# Reading a minibinder interface on mouse CEACAM5

The surface this binder covers lies on the Ig-like V-type domain of the mouse cell adhesion molecule CEACAM5. It is mostly beta strands, bordered by loops and short helical stretches, and mixes hydrophobic side chains with polar and charged ones. The binder is a helical miniprotein of 93 residues.

Target sequence: GESVLLLVHNLPKNLQSLFWYKGVIAEEKSELIQHIIATSSSLPGPAHSGRETVYSNGSLLLQRVMQNDTGFYTLLTMSTDLKDEIAHVQLQ

Starting binder: SFVDRYATEPRRRVARFFARNARYLEMTREELERVVELFVEFARGEGTVEEFLARIENPRLRERLRSKGADWFYFMREAYRVIAREAAERARQ

Computed backbone of the complex, before any changes:
Amino acid sequence: GESVLLLVHNLPKNLQSLFWYKGVIAEEKSELIQHIIATSSSLPGPAHSGRETVYSNGSLLLQRVMQNDTGFYTLLTMSTDLKDEIAHVQLQ
Amino acid sequence: SFVDRYATEPRRRVARFFARNARYLEMTREELERVVELFVEFARGEGTVEEFLARIENPRLRERLRSKGADWFYFMREAYRVIAREAAERARQ
């Protein structure tokens, strides 16, 4: 399997953290990985496979892509202004 | 969900913020509920960040929160107040 980088543009300012999910809904059971901006650290979510890396620019590197990895991914950004934003990216 | 128990928009946003960070901050569900309550009291009042932090019983959680810096909490308080004002205005329409 190849590696794929999922990108999102126009990230909000004052970011505290980023969450990537498998699918179109940002629900806990589908959470792949959380990235904490202040410490540049990541925490695995319940759906984490060990193939995910998140960067501070919001991108998700997924290693060893398999057929069941295709479909939509959701990025949730959480900022200290108590407003969050959601973006979707499709892996084909 | 945890967030749905809160009736007003500013409280729901605070609850969502801390719930999403619960694993990072290593909070139990009881601690999460308490921190949300304490932050809302802080945001609606005129107290200091140190007074807010002092009410958090778990010293490890208190220090994790303190490491964010006082300005972080004052910024969140201002955001809460803006959201609360907007929600109140919308309710009068």
């Amino acid at each position: 399997g190849e590696s794929v980088l999922l990108l999102v543009h126009n990230l909000p300012k004052n970011l505290q953290s980023l969450f990537w999910y498998k699918g179109v809904i940002a629900e806990e059971k589908s959470e792949l990985i959380q990235h904490i901006i202040a410490t540049s650290s990541s925490l695995p979510g319940p759906a984490h496979s060990g193939r995910e890396t998140v960067y501070s620019n919001g991108s998700l590197l997924l290693q060893r892509v398999m057929q069941n990895d295709t479909g939509f991914y959701t990025l949730l950004t959480m900022s200290t202004d108590l407003k969050d934003e959601i973006a979707h990216v499709q892996l084909q | 969900s945890f967030v749905d128990r809160y009736a007003t928009e500013p409280r729901r946003r605070v609850a969502r913020f801390f719930a999403r960070n619960a694993r990072y901050l290593e909070m139990t569900r009881e601690e999460l509920e308490r921190v949300v309550e304490l932050f809302v009291e802080f945001a609606r009042g005129e107290g200091t960040v140190e007074e807010f932090l002092a009410r958090i019983e778990n010293p490890r959680l208190r220090e994790r929160l303190r490491s964010k810096g006082a300005d972080w909490f004052y910024f969140m308080r201002e955001a809460y107040r803006v959201i609360a004002r907007e929600a109140a205005e919308r309710a009068r329409q």

All structures and outcomes here are computed predictions, untested by experiment. Each mutant is compared with the parent sequence, meaning the best design so far, and every mutation is in the binder.

## R23->F

Q: What happens when phenylalanine replaces arginine 23 in helix 1?

A: Predicted binding is far weaker. R23 forms a salt bridge with target E31 and a hydrogen bond to the backbone of target P44. Phenylalanine can make neither, a likely reason for the drop, though the mutant cannot be placed reliably on the target.

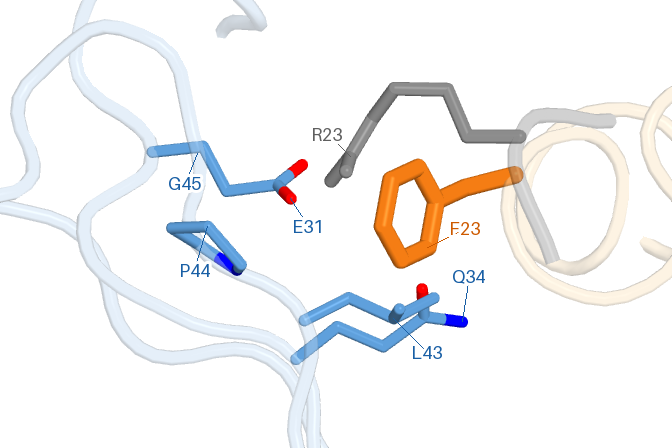
R23->F overlaid on the parent's pose, with the old side chain gray, the new one orange, and target residues including E31 and P44 blue. Only one of the repeated predictions is pictured each time, with dashes for its possible hydrogen bonds; the discussion ignores those that don't recur across predictions.

## R20->I + A79->N

Q: How does isoleucine in helix 1 fare alongside asparagine in helix 5?

A: The pair ranks far lower. In the parent, R20 lies against target F19, L76 and M78 and hydrogen bonds to target Y21 and the A26 backbone, while A79 rests on target D81 and L82. With no trustworthy model of the mutant complex, neither mutation can be singled out.

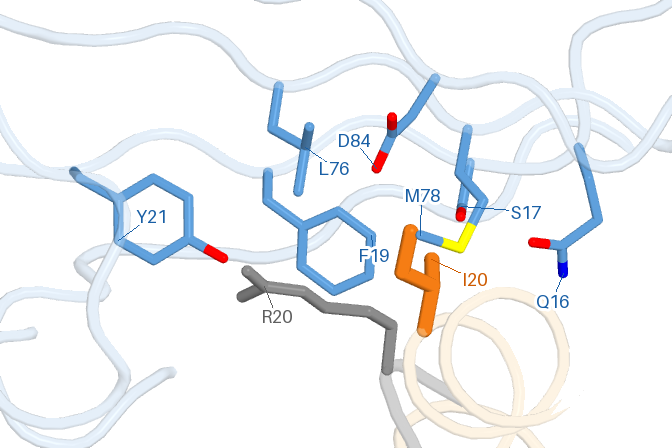
R20->I overlaid on the parent's pose, near target F19, Y21, L76 and M78.

## F75->Y

Q: What does adding one hydroxyl to this helix 5 ring do?

A: It is expected to hurt greatly. F75 sits against target T80 and D81. A hydroxyl might crowd that loop or be buried without a partner, but the mutant's placement is too uncertain to tell.

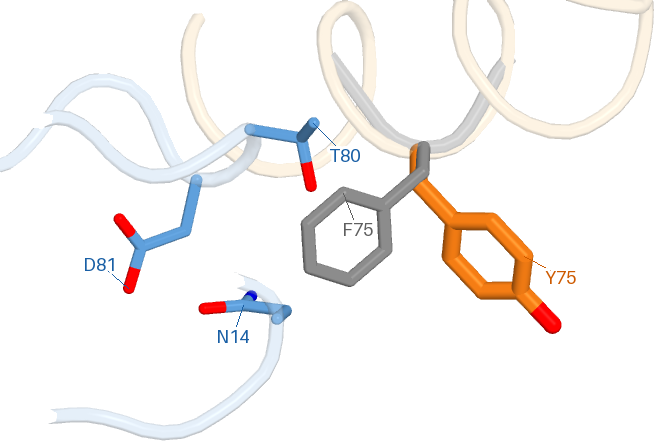
F75->Y overlaid on the parent's pose, near target N14, T80 and D81.

## Y24->H

Q: What if tyrosine 24 in helix 1 becomes histidine?

A: The mutation is predicted to be neutral and is not kept. Both rings lie against target I36 and L43, suggesting that a smaller ring can cover this hydrophobic pair. Nearby, binder R20 trades its hydrogen bond to target A26 for a salt bridge with target D84.

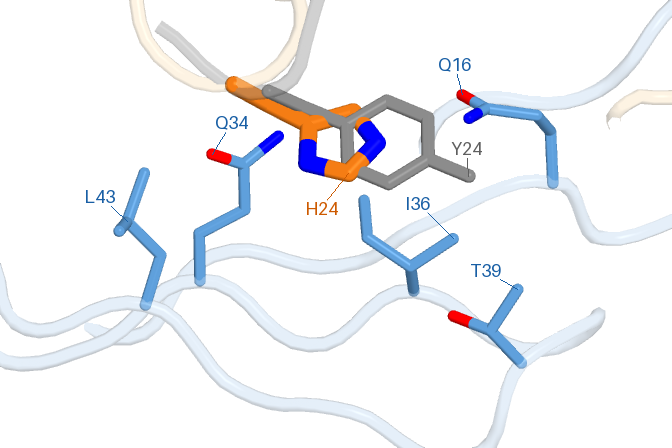
Y24->H beside target I36 and L43.

## K68->F

Q: How does phenylalanine compare with lysine at position 68 in helix 4?

A: It is predicted to boost binding, and the mutant becomes the parent sequence. Lysine only grazes target Q16, whereas phenylalanine settles against target I36. Covering that hydrophobic side chain plausibly explains the gain.

Other contacts shift too. Binder W72 reaches target A38, binder F17 leaves target L82, and binder R20 again swaps target A26 for D84.

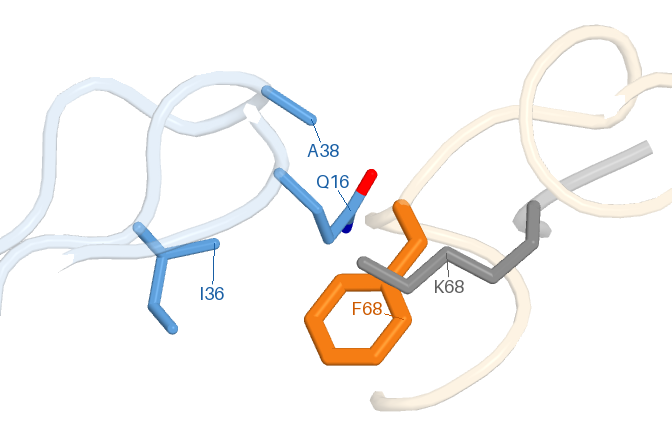
K68->F beside target Q16, I36 and A38.

## R13->E

Q: What follows from reversing the charge at position 13 in helix 1?

A: The mutant ranks lower. R13 leans on target L82 and donates a hydrogen bond to its backbone. Glutamate is shorter, cannot donate that bond and hardly reaches L82, which probably accounts for the loss. Binder F17 regains target L82, while binder W72 loses target A38.

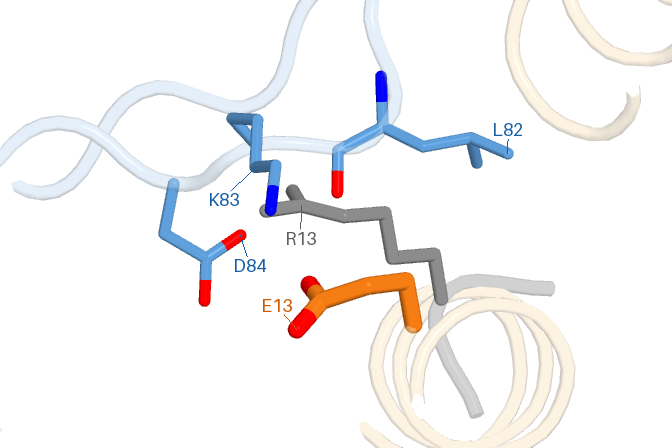
R13->E beside target L82, K83 and D84.

## R23->E + E41->L

Q: What comes of glutamate in helix 1 together with leucine in helix 2?

A: The combination is predicted to be strongly deleterious, and no reliable bound arrangement emerges. E41 has no consistent target contact, whereas R23 engages target E31, L43 and P44. Putting a negative charge near target E31 is the likelier cause, although an effect of binder L41 cannot be excluded.

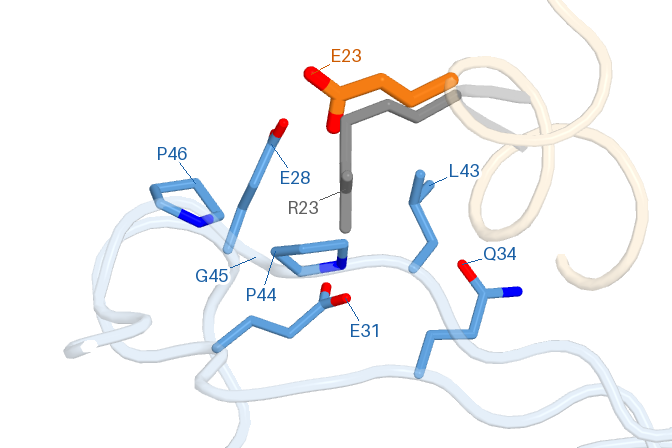
R23->E overlaid on the parent's pose, near target E28, E31, L43 and P44.

## R20->V + F75->T

Q: How do two small, branched residues fare in helices 1 and 5?

A: Predicted binding is stronger, and both mutations are carried forward. V20 keeps contact with target F19 and M78, giving up arginine's contacts with target L76 and D84. T75 meets target T80, as phenylalanine does. Binder F17 recovers target L82, and binder N21 moves its hydrogen bond from target Q34 to Q16.

Compact side chains appear sufficient at both sites, though the credit cannot be divided. Arginine is evidently dispensable at position 20 in this setting, so its loss alone may not explain R20->I + A79->N.

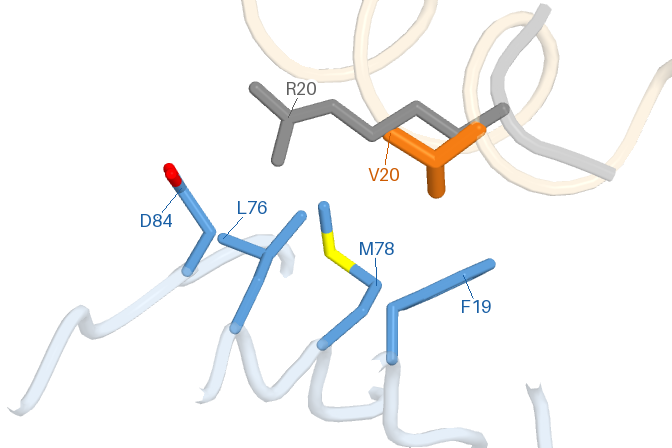
R20->V beside target F19, L76, M78 and D84.

## W72->T + V82->R

Q: What happens when helix 5 takes threonine at 72 and arginine at 82?

A: This mutant ranks far higher and becomes the parent sequence. W72 spreads across target Q16, I37, A38 and T80, of which T72 retains only T80. Binder V82 has no steady partner on the target, and R82 just brushes target D81.

The contacts do not explain so large a gain. Removing bulk might ease the fit, or arginine might complement the acidic loop, but neither mutation is tested alone.

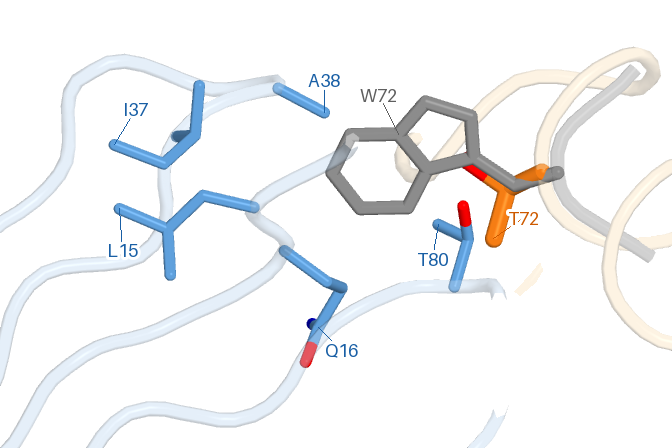
W72->T beside target Q16, I37, A38 and T80.

## T75->H

Q: Does it matter whether position 75 in helix 5 holds threonine or histidine?

A: Predicted binding is about the same, so threonine stays. T75 rests on target T80, while histidine makes only glancing contact with it. Close packing here seems to contribute little, even though tyrosine is poorly tolerated in an earlier parent.

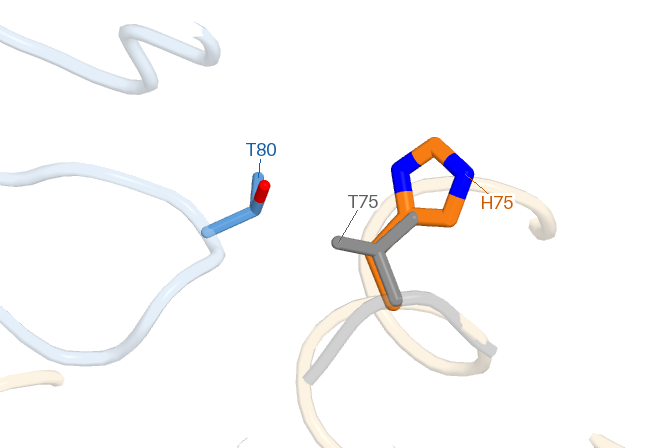
T75->H beside target T80.

## N21->Q

Q: What is the effect of lengthening this helix 1 amide by one carbon?

A: It is predicted to diminish binding sharply. N21 hydrogen bonds to target Q16, but glutamine loses that bond and only skims target Q34 and I36.

The disturbance spreads along the binder helix: F17 loses target L82, R23 loses its bond to target P44, and Y24 loses target I36, although R16 gains target M78. The same chemical group on a longer arm apparently unsettles how the helix sits.

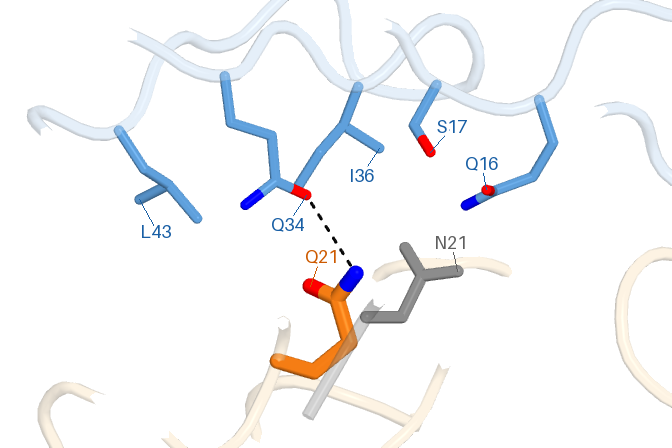
N21->Q beside target Q16, Q34 and I36.

## F68->W

Q: What does a larger aromatic ring do in helix 4?

A: The mutant ranks about level with the parent, which keeps phenylalanine. Tryptophan still covers target I36 and also reaches target Q16, while binder R23 adds a hydrogen bond to target Q34. Either ring seems to cover I36 adequately, and extra contacts need not mean stronger predicted binding.

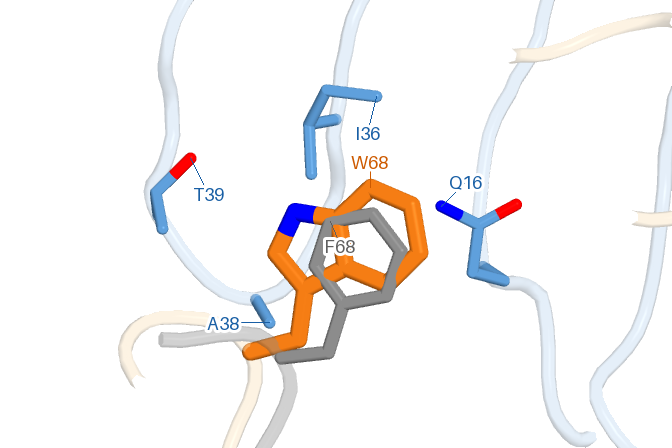
F68->W beside target Q16, I36, A38 and T39.

## D4->E

Q: What about exchanging one acidic residue for another in a loop near the N-terminus?

A: The exchange is predicted to be neutral and is not retained. Neither side chain contacts the target consistently, and the charge is preserved, so the interface probably feels little difference.

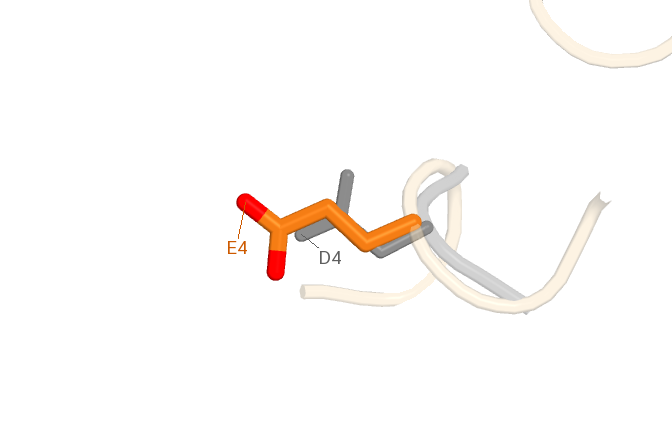
D4->E, with no target residue close enough to be drawn.

## Y24->H + I83->A

Q: How does histidine 24 fare when paired with alanine in helix 5?

A: Together they are expected to hurt. H24 keeps target I36 but loses target L43. Binder I83 lies against target L82, a contact alanine does not sustain, and binder R13 also loses its hydrogen bond to that leucine's backbone.

Since Y24->H alone is predicted to be neutral, suspicion falls on I83->A. That comparison uses a different parent, however, in which histidine still reaches target L43.

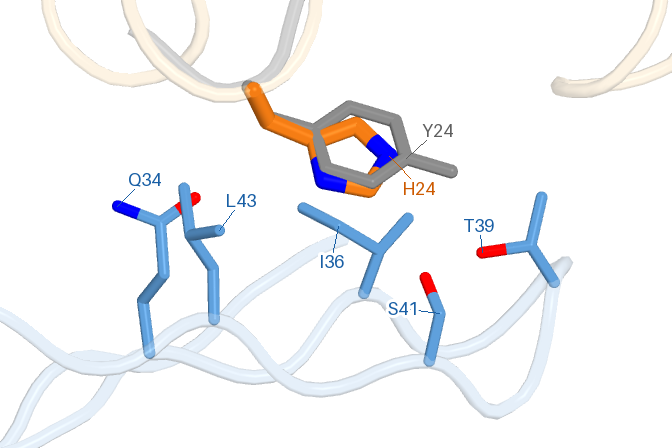
Y24->H beside target Q34, I36 and L43.

## V20->Q + F68->N

Q: What happens with amide side chains at these positions in helices 1 and 4?

A: Predicted binding is much weaker. Q20 holds on to target F19 but loses M78, and N68 gives up target I36 for a faint touch on target Q16. Binder F17, N21 and R23 also lose their respective contacts with target L82, Q16 and L43. Amides probably make poor covers for these hydrophobic patches, though each mutation's share is unknown.

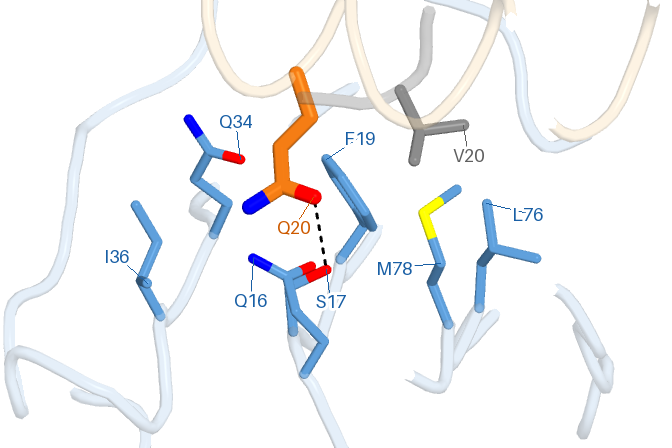
V20->Q beside target F19, L76 and M78.

## R23->M + F68->T

Q: How does methionine in helix 1 combine with threonine in helix 4?

A: The mutant ranks far lower. Methionine is long but uncharged, and arginine's salt bridge and backbone hydrogen bond give way to marginal contacts with target E31, L43, G45 and P46. T68 loses target I36 and finds no steady replacement. Binder R16 gains target M78 and binder N21 bonds to target Q34, apparently without making up the difference. Either mutation, or both, could be responsible.

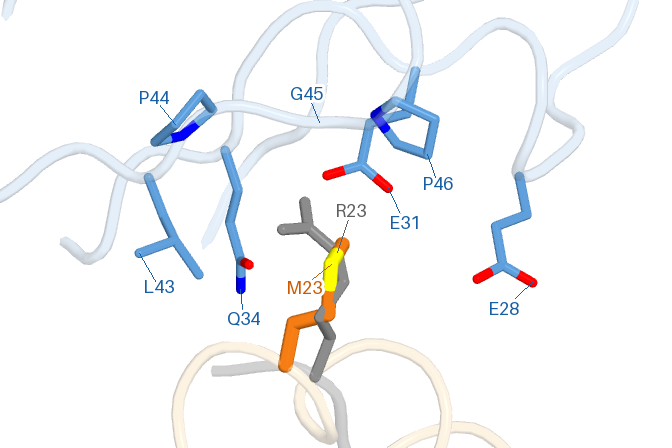
R23->M beside target E31, L43, P44, G45 and P46.

## R20->V + K68->F + W72->T + F75->T + V82->R

The best design overall carries these five mutations and ranks far higher than the start, with a confidently predicted interface.

Final binder: SFVDRYATEPRRRVARFFAVNARYLEMTREELERVVELFVEFARGEGTVEEFLARIENPRLRERLRSFGADTFYTMREAYRRIAREAAERARQ

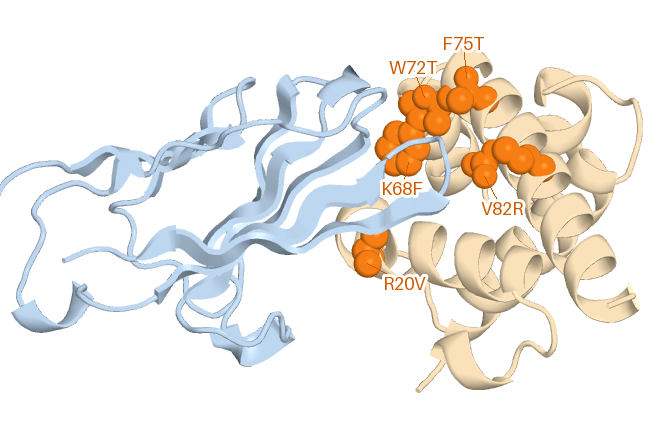
The whole final complex, with the target pale blue, the binder pale orange, and side chains that differ from the start as orange spheres.

## What this target wants from a binder

The predictions favor a helix 1 with precisely placed polar groups: R23 for target E31 and the P44 backbone, N21 for target Q16, and R13 for the backbone of target L82. In the final model, binder R16 also pairs with target D84.

Around these, they favor hydrophobic cover. Binder V20 sits on target F19 and M78, a ring at binder position 24 spans target I36 and L43, and phenylalanine or tryptophan at binder position 68 also covers I36. Target L82 is surrounded by binder F17, M76, A79 and I83, though none of these is mutated alone. Beside the target's T80 and D81 loop, the favored design has small threonines at 72 and 75 and arginine at 82, each introduced as part of a pair.

The binder changes to avoid are replacing R23, reversing the charge at 13, lengthening N21 and putting tyrosine at 75. Paired mutations also caution, less directly, against isoleucine at 20 with asparagine at 79, glutamine at 20, small polar residues at 68 and trimming I83.